Scientist: A tyrosine near the end of our target, an HMA domain-containing protein from Bacteroidota, meets this antibody Fv's CDR-H3 loop.

The target is: MTLRIKIKNCTDCKMSITKEPEAVEAFINSKEKIEVETNDQEDNISINIGKNEDGTIYVQIWDALKTEYVIYKDGKNLFEEYL

The starting design is: VH: QVQLVQSGAEVKKPGASVKVSCKAFGYTFTRGAMHWVRQAPGQGLEWVGWIFPASGRTNYAQKFQGRVTMTRDTSISTAYMELSRLRSDDTAVYYCARFNKLKGNTFIWGQGTMVTVSS VL: DIQMTQSPSSVSASVGDRVTIACRASESVTRYLNWYQQRPGKAPQLLIYAASSLQSGVPSRFSGSGSGTDFTLTINSLQPEDFATYYCQQTGSRGSTFGGGTKLEIK

The predicted pose of the binder on its target:
């Protein structure tokens, strides 16, 4: 079963997206969106939302059961270049 | 090749501060966290914290809260760890490290910086 | 911070022996647990990731098991190069903490 979660940056600033456990970070611009995809039925994606020192929002994404979820932006793996 | 090159050994007196640098090569510095780990002579590995270079966001081990400050300069791909109010038991080799996503998420370690705290 | 407790702190064994090392987390880390080997004067090297996945190039005599809070590293048929210190590491979102280490010594 595929779970997909859509997140949109409705703020006026860039939003940082971090993916755990890899500890990688990227930014999405205002009005941009991402899609978090996992194949695990019992797997709950955890999402921590907070503020950076400059007041911008960060979204930290965590899968407590596996490291096999993917974050897409515009249909592409947001962290492909890290790989 | 991904490589982390750290600043040289330091000798400090108790109560002083030390700032260790870690220059990154061969990857996009701003994409992944830089971790700091230390190892006292004859002791185990101890995680100090991490910093995300792009945002500057940090996460410190509770033991070091209030004494450690991690910063970076993205223009020169360099991370810094500063530890204040040094004690003799802060004597250790301090490593910077990042995950190597190729082939199984191993840490790529810097060469280590020996910090000696003695009176 | 998640506390990682390793046992035993040291073990003496002979070439050919089977050794088991335990690691316990203070709260569930699910399967986010790695095992490292460290020889004196060298950086730690990854053996096992995600509790049981063998890192490329690591001999099959090493295996990992467990999930949640209780994990083990098993070394079958010890070789001379296996005498080192072993660390577990959790890779959770609340930091990346290490166990206290287990020194494996030749008998």
């Amino acid at each position: 079963m595929t779970l997909r979660i859509k997140i949109k940056n409705c703020t006026d600033c860039k939003m940082s997206i971090t993916k755990e456990p890899e500890a990688v970070e990227a930014f999405i611009n205002s009005k941009e969106k991402i899609e978090v995809e996992t194949n695990d039925q019992e797997d709950n994606i955890s999402i921590n939302i907070g503020k950076n020192e400059d007041g911008t929002i960060y979204v930290q994404i965590w899968d407590a059961l596996k490291t096999e979820y993917v974050i897409y932006k515009d249909g592409k793996n947001l962290f492909e270049e890290y790989l | 090749q991904v490589q982390l090159v750290q600043s040289g050994a330091e000798v400090k007196k108790p109560g002083a501060s030390v700032k260790v640098s870690c220059k990154a090569f061969g990857y996009t510095f701003t994409r992944g966290a830089m971790h700091w780990v230390r190892q006292a002579p004859g002791q185990g590995l101890e995680w100090v914290g991490w910093i995300f270079p792009a945002s500057g966001r940090t996460n410190y081990a509770q033991k070091f809260q209030g004494r450690v400050t991690m910063t970076r300069d993205t223009s020169i791909s360099t991370a810094y760890m500063e530890l204040s109010r040094l004690r003799s038991d802060d004597t250790a080799v301090y490593y910077c490290a990042r995950f190597n996503k190729l082939k199984g998420n191993t840490f790529i370690w810097g060469q280590g910086t020996m910090v000696t705290v003695s009176s | 911070d998640i506390q990682m407790t390793q046992s035993p702190s040291s073990v003496s064994a002979s070439v050919g022996d089977r050794v088991t090392i335990a690691c316990r987390a203070s709260e569930s880390v699910t399967r986010y647990l790695n095992w490292y080997q460290q020889r004196p004067g060298k950086a730690p090297q990854l053996l096992i990731y995600a509790a049981s996945s063998l890192q490329s190039g690591v001999p099959s005599r090493f295996s990992g098991s467990g999930s949640g809070t209780d994990f083990t590293l098993t070394i079958n048929s010890l070789q001379p190069e296996d005498f080192a210190t072993y660390y577990c590491q959790q890779t959770g979102s609340r930091g990346s903490t290490f166990g206290g280490g287990t020194k494996l010594e030749i008998k």

Colleague: That's Tyr82. Target residues go unprefixed, H: and L: mark the antibody's heavy and light chains, and numbering is sequential along each. All structures and outcomes here are computed rather than measured, so real binding may differ.

Scientist: In CDR-H2, H:Ala54 rests on Phe27 and H:Ser55 hydrogen-bonds to Glu25. Any binding penalty from H:Ala54Tyr/H:Ser55Asn?

Colleague: Yes, a large predicted penalty. No reliable pose emerges. Crowding near Phe27 is plausible, but the changes aren't separated.

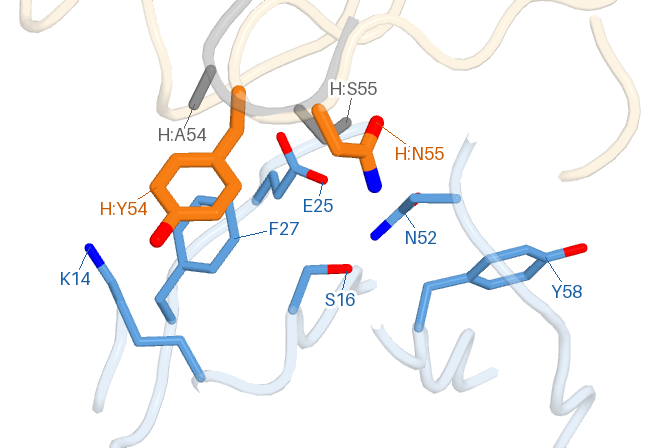
H:Ala54Tyr/H:Ser55Asn overlaid on the earlier pose near Glu25 and Phe27, with old side chains gray, new ones orange and target residues blue. The close-ups each come from a single predicted structure, whose polar contacts are dashed; the text goes by what most predictions agree on, which may be fewer bonds.

Scientist: H:Phe52, in the same loop, lies across Thr18, Ala23, Val24 and Glu25. Would you keep H:Phe52Ile or drop it?

Colleague: Drop it; predicted binding suffers badly. The placement is uncertain, but a branched side chain probably covers these strands less well than a flat ring.

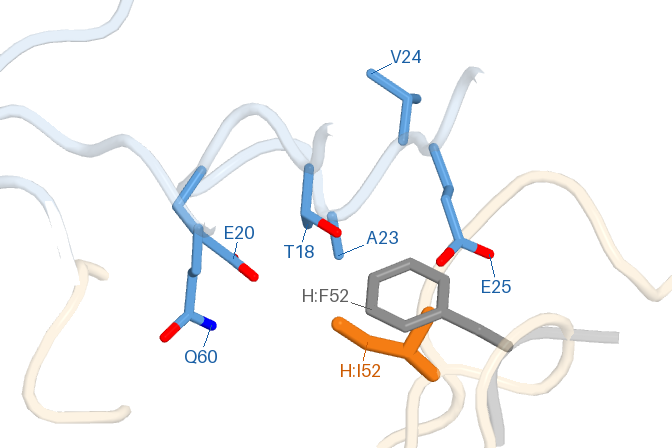
H:Phe52Ile beside Thr18, Ala23, Val24 and Glu25.

Scientist: Nearby, H:Arg57 hydrogen-bonds to Thr18 and leans on Tyr58. Would H:Arg57Trp bind any differently from the baseline?

Colleague: Yes, far more weakly in the prediction. Without a trustworthy pose, I can only suspect that rigid tryptophan cannot follow arginine's flexible reach.

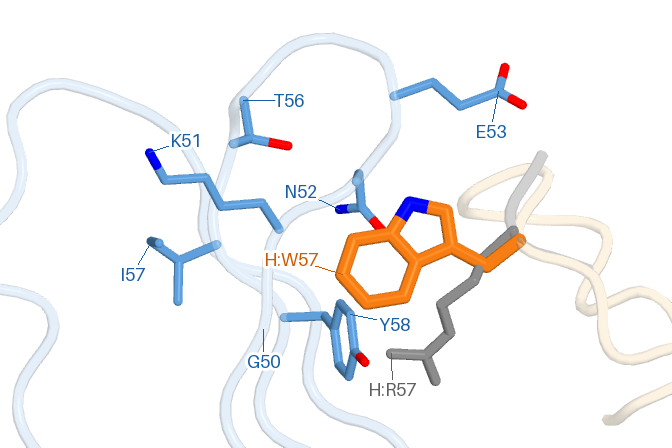
H:Arg57Trp overlaid on the earlier pose near Asn52 and Tyr58.

Scientist: Any penalty from shortening that arginine, with H:Arg57Ser?

Colleague: Yes, a large one is predicted. The geometry is unresolved, though serine is presumably too short to reach Thr18 and Tyr58.

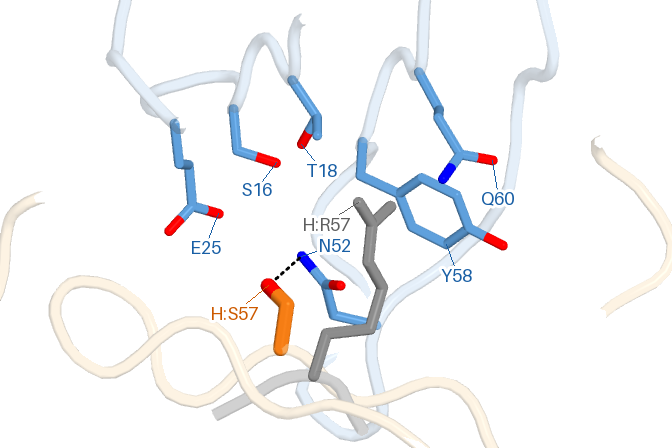
H:Arg57Ser with Thr18, Glu25 and Tyr58.

Scientist: In CDR-L1, L:Tyr32 sits against Pro21 and Thr67. Keep or drop L:Tyr32Thr?

Colleague: Drop it; modelled binding suffers. No dependable pose results. Aromatic rings stack well on proline, and threonine may sacrifice that.

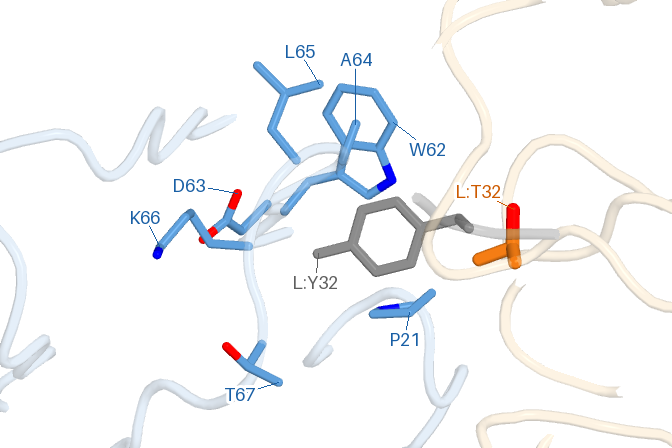
L:Tyr32Thr near Pro21, Lys66 and Thr67.

Scientist: L:Gly92 in CDR-L3 just grazes Trp62. Would L:Gly92Glu bind differently?

Colleague: Yes, it's expected to bind more weakly. Its placement is too uncertain for contacts to explain why.

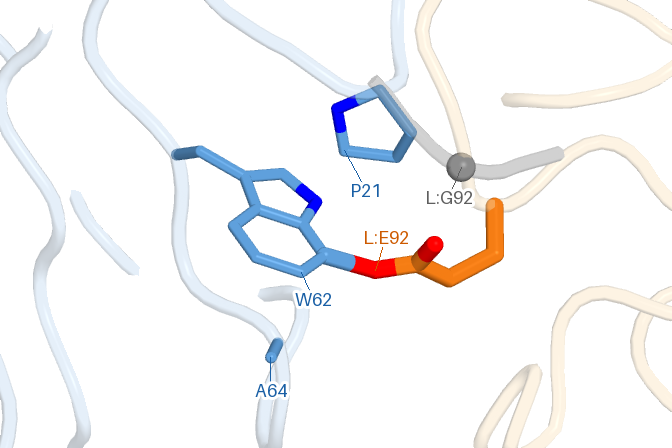
L:Gly92Glu with Pro21, Trp62 and Ala64.

Scientist: Back to H:Ala54, resting on Phe27. Any penalty from H:Ala54Gly?

Colleague: None; it's a predicted bonus, and this design becomes the baseline. Glycine only brushes Glu25 and Phe27, so I infer that the loop benefits from extra room or backbone freedom.

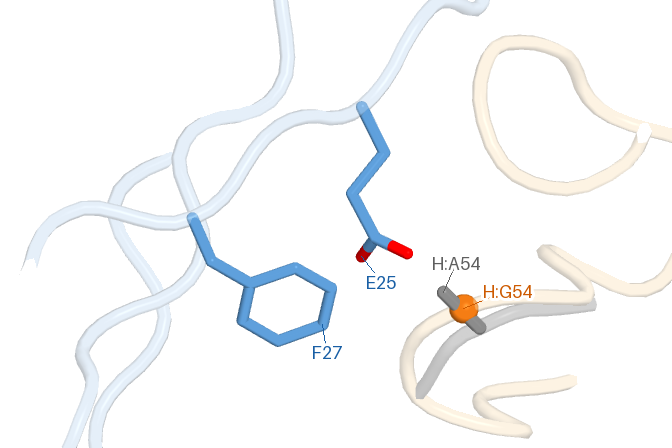
H:Ala54Gly beside Glu25 and Phe27.

Scientist: In CDR-H1, H:Arg31 pairs backbones with Glu25, hydrogen-bonds to Leu78's backbone and contacts Tyr82. H:Phe52 still covers its strand patch. Keep or drop H:Arg31Ile/H:Phe52Tyr?

Colleague: Keep it as the new baseline; computed binding improves. H:Ile31 gives up the Leu78 bond but retains the other two contacts. H:Tyr52 preserves the ring's packing and adds a hydrogen bond to Glu20. The added hydroxyl or the more hydrophobic neighbour for Tyr82 could help, but neither change is isolated.

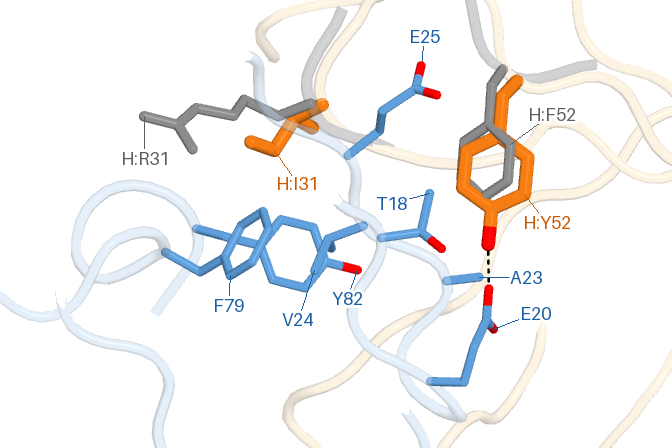
H:Arg31Ile/H:Phe52Tyr among Glu20, Val24, Glu25 and Tyr82.

Scientist: H:Arg57 now leans on Tyr58, and L:Tyr32 on Pro21 and Thr67. Would H:Arg57Lys/L:Tyr32Ser bind differently from this baseline?

Colleague: Yes, far more weakly by prediction, and without a credible pose. Retaining the positive charge isn't enough in this pair, though the lost light-chain ring could be responsible.

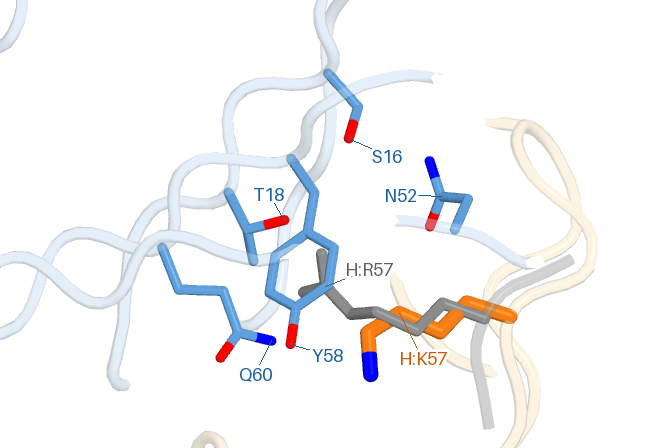
H:Arg57Lys near Thr18, Asn52 and Tyr58.

Scientist: H:Gly32 in CDR-H1 hardly reaches Ala23 and Val24. Any penalty from H:Gly32Val?

Colleague: None; a bonus is predicted, so it joins the baseline. Valine nestles against Val24 and Tyr82, probably filling a hydrophobic gap between strand and helix. Elsewhere, L:Ser93 gains contact with Trp62.

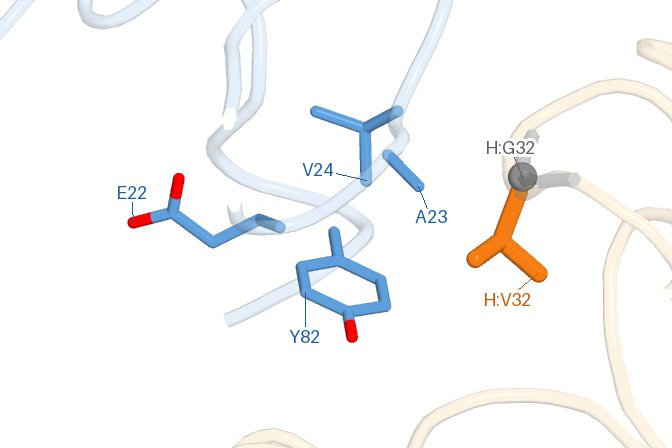
H:Gly32Val with Ala23, Val24 and Tyr82.

Scientist: H:Arg57 rests on Tyr58, while L:Gly92 skims Pro21, Trp62 and Lys66. Keep or drop H:Arg57Asn/L:Gly92Phe?

Colleague: Drop it; expected binding suffers. H:Asn57 hydrogen-bonds to the target's Asn52, and L:Phe92 meets Pro21, Trp62 and Ala64. Those gains may not repay losing the Tyr58 contact and L:Thr30's contact with Leu65. Either change could be at fault.

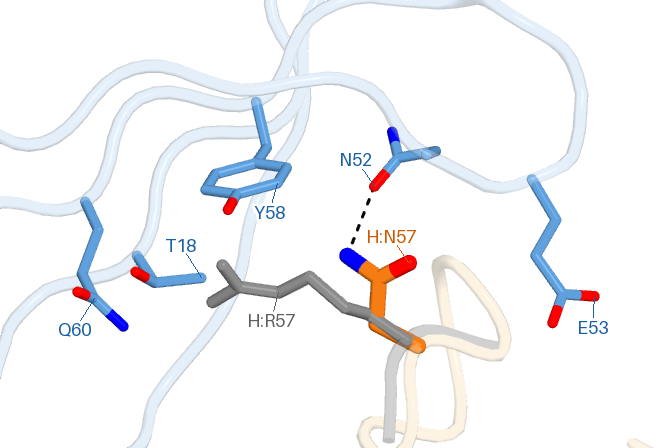
H:Arg57Asn near Asn52 and Tyr58.

Scientist: H:Gly54 brushes Glu25 and Phe27; H:Ser55 hydrogen-bonds to the former and lies against the latter. Would H:Gly54Ile/H:Ser55Tyr bind differently?

Colleague: Yes, far more weakly as modelled. H:Ile54 presses on both residues, while H:Tyr55 contacts Ser16 and Asn52. H:Arg57 gains a salt bridge to Glu25 and H:Leu102 reaches Leu83, but serine's hydrogen bonds vanish and H:Tyr52 loses Val24. The added bulk may unseat the loop.

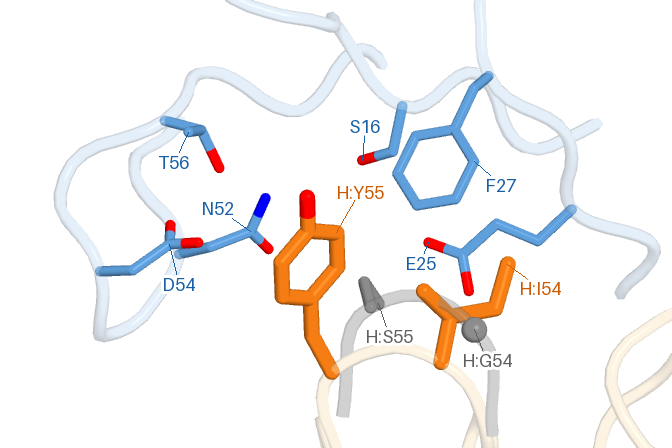
H:Gly54Ile/H:Ser55Tyr among Ser16, Glu25, Phe27 and Asn52.

Scientist: L:Ser93 in CDR-L3 touches Trp62. Any penalty from L:Ser93Pro?

Colleague: Yes, a predicted penalty. Proline still touches Trp62, while Val24 trades its contact with H:Val32 for H:Ile31. The local contacts don't explain the loss; proline's restricted backbone might shift the fit.

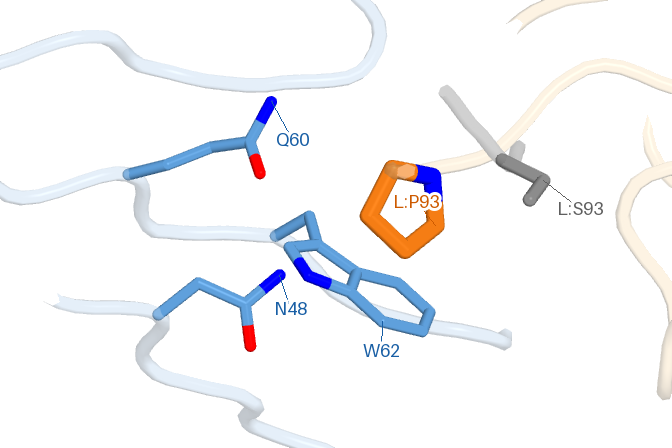
L:Ser93Pro near Gln60 and Trp62, with the old binder overlaid on the new pose.

Scientist: L:Tyr32 now lies on Pro21 and Lys66, and H:Gly54 still skims Glu25 and Phe27. Keep or drop H:Gly54Asp/L:Tyr32Phe?

Colleague: Drop it; computed binding suffers greatly. H:Asp54 contacts Phe27, and L:Phe32 contacts Pro21 and Thr67. H:Thr28 gains packing against Glu81, but H:Tyr52 loses Val24. Aspartate may crowd the loop or repel Glu25, although the missing tyrosine hydroxyl could also matter.

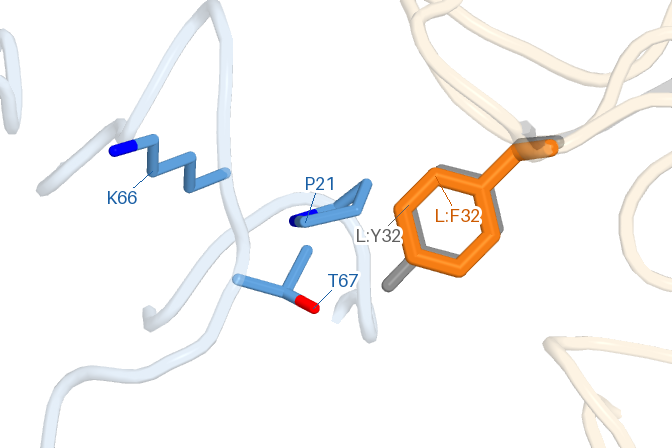
L:Tyr32Phe beside Pro21, Lys66 and Thr67.

Scientist: Would H:Gly54Ile alone, replacing that lightly touching glycine, bind differently from the baseline?

Colleague: Yes, it's predicted to bind far more weakly. Isoleucine presses against Glu25 and Phe27. H:Thr28 gains packing with Glu81 and H:Trp50 with Ala23, but H:Ile31 loses Glu81 and H:Tyr52 again loses Val24. Bulk here seems enough to disturb the fit even with H:Ser55 present.

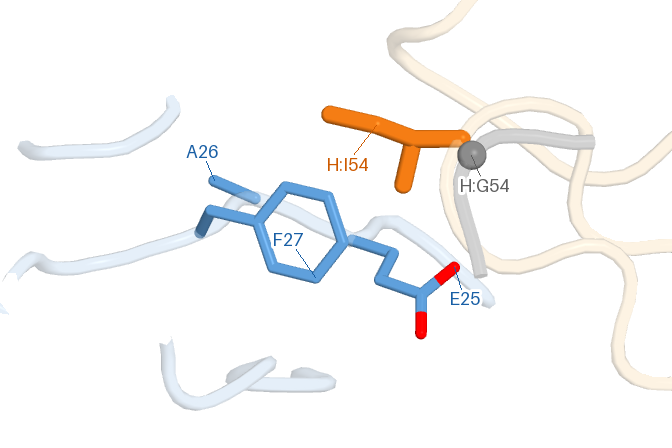
H:Gly54Ile with Glu25, Ala26 and Phe27.

Scientist: Which design comes out best overall?

Colleague: The one carrying H:Arg31Ile/H:Gly32Val/H:Phe52Tyr/H:Ala54Gly. Its predicted binding is far better than the start's, with moderate confidence in the interface.

Its sequences are: VH: QVQLVQSGAEVKKPGASVKVSCKAFGYTFTIVAMHWVRQAPGQGLEWVGWIYPGSGRTNYAQKFQGRVTMTRDTSISTAYMELSRLRSDDTAVYYCARFNKLKGNTFIWGQGTMVTVSS VL: DIQMTQSPSSVSASVGDRVTIACRASESVTRYLNWYQQRPGKAPQLLIYAASSLQSGVPSRFSGSGSGTDFTLTINSLQPEDFATYYCQQTGSRGSTFGGGTKLEIK

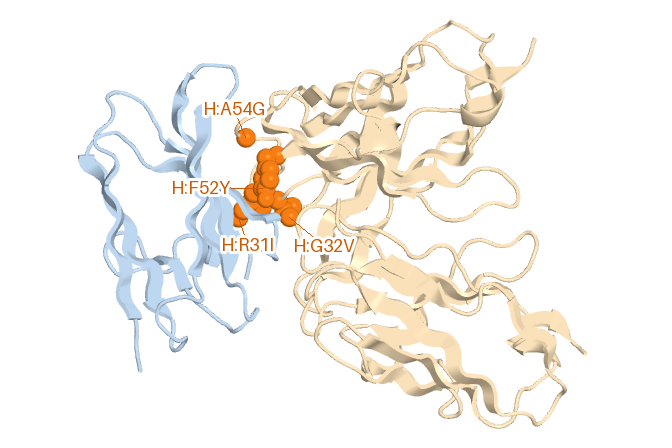
The whole final complex, with the target pale blue, the binder pale orange and side chains differing from the start as orange spheres.

Scientist: So what does this target want from a binder?

Colleague: The predictions favor a CDR-H1 backbone that pairs with the target's strand, H:Ile31 to Glu25 and H:Ala33 to Ala23, with compact, hydrophobic H:Val32 against Val24 and Tyr82. In CDR-H2, they favor an aromatic ring at H:52, where tyrosine also reaches Glu20, glycine at H:54 and arginine at H:57. Small, polar H:Ser55 suits Glu25, though it never changes alone.

Around that core, H:Phe99 covers Glu22 and Ala23, H:Lys101 holds Tyr82 and Leu83, and the ring of L:Tyr32 meets Pro21. The predictions argue against bulk at H:54, replacing H:Arg57, removing the rings at H:52 or L:32, glutamate at L:92 and proline at L:93. New contacts seem to count for little when they displace those already holding the site.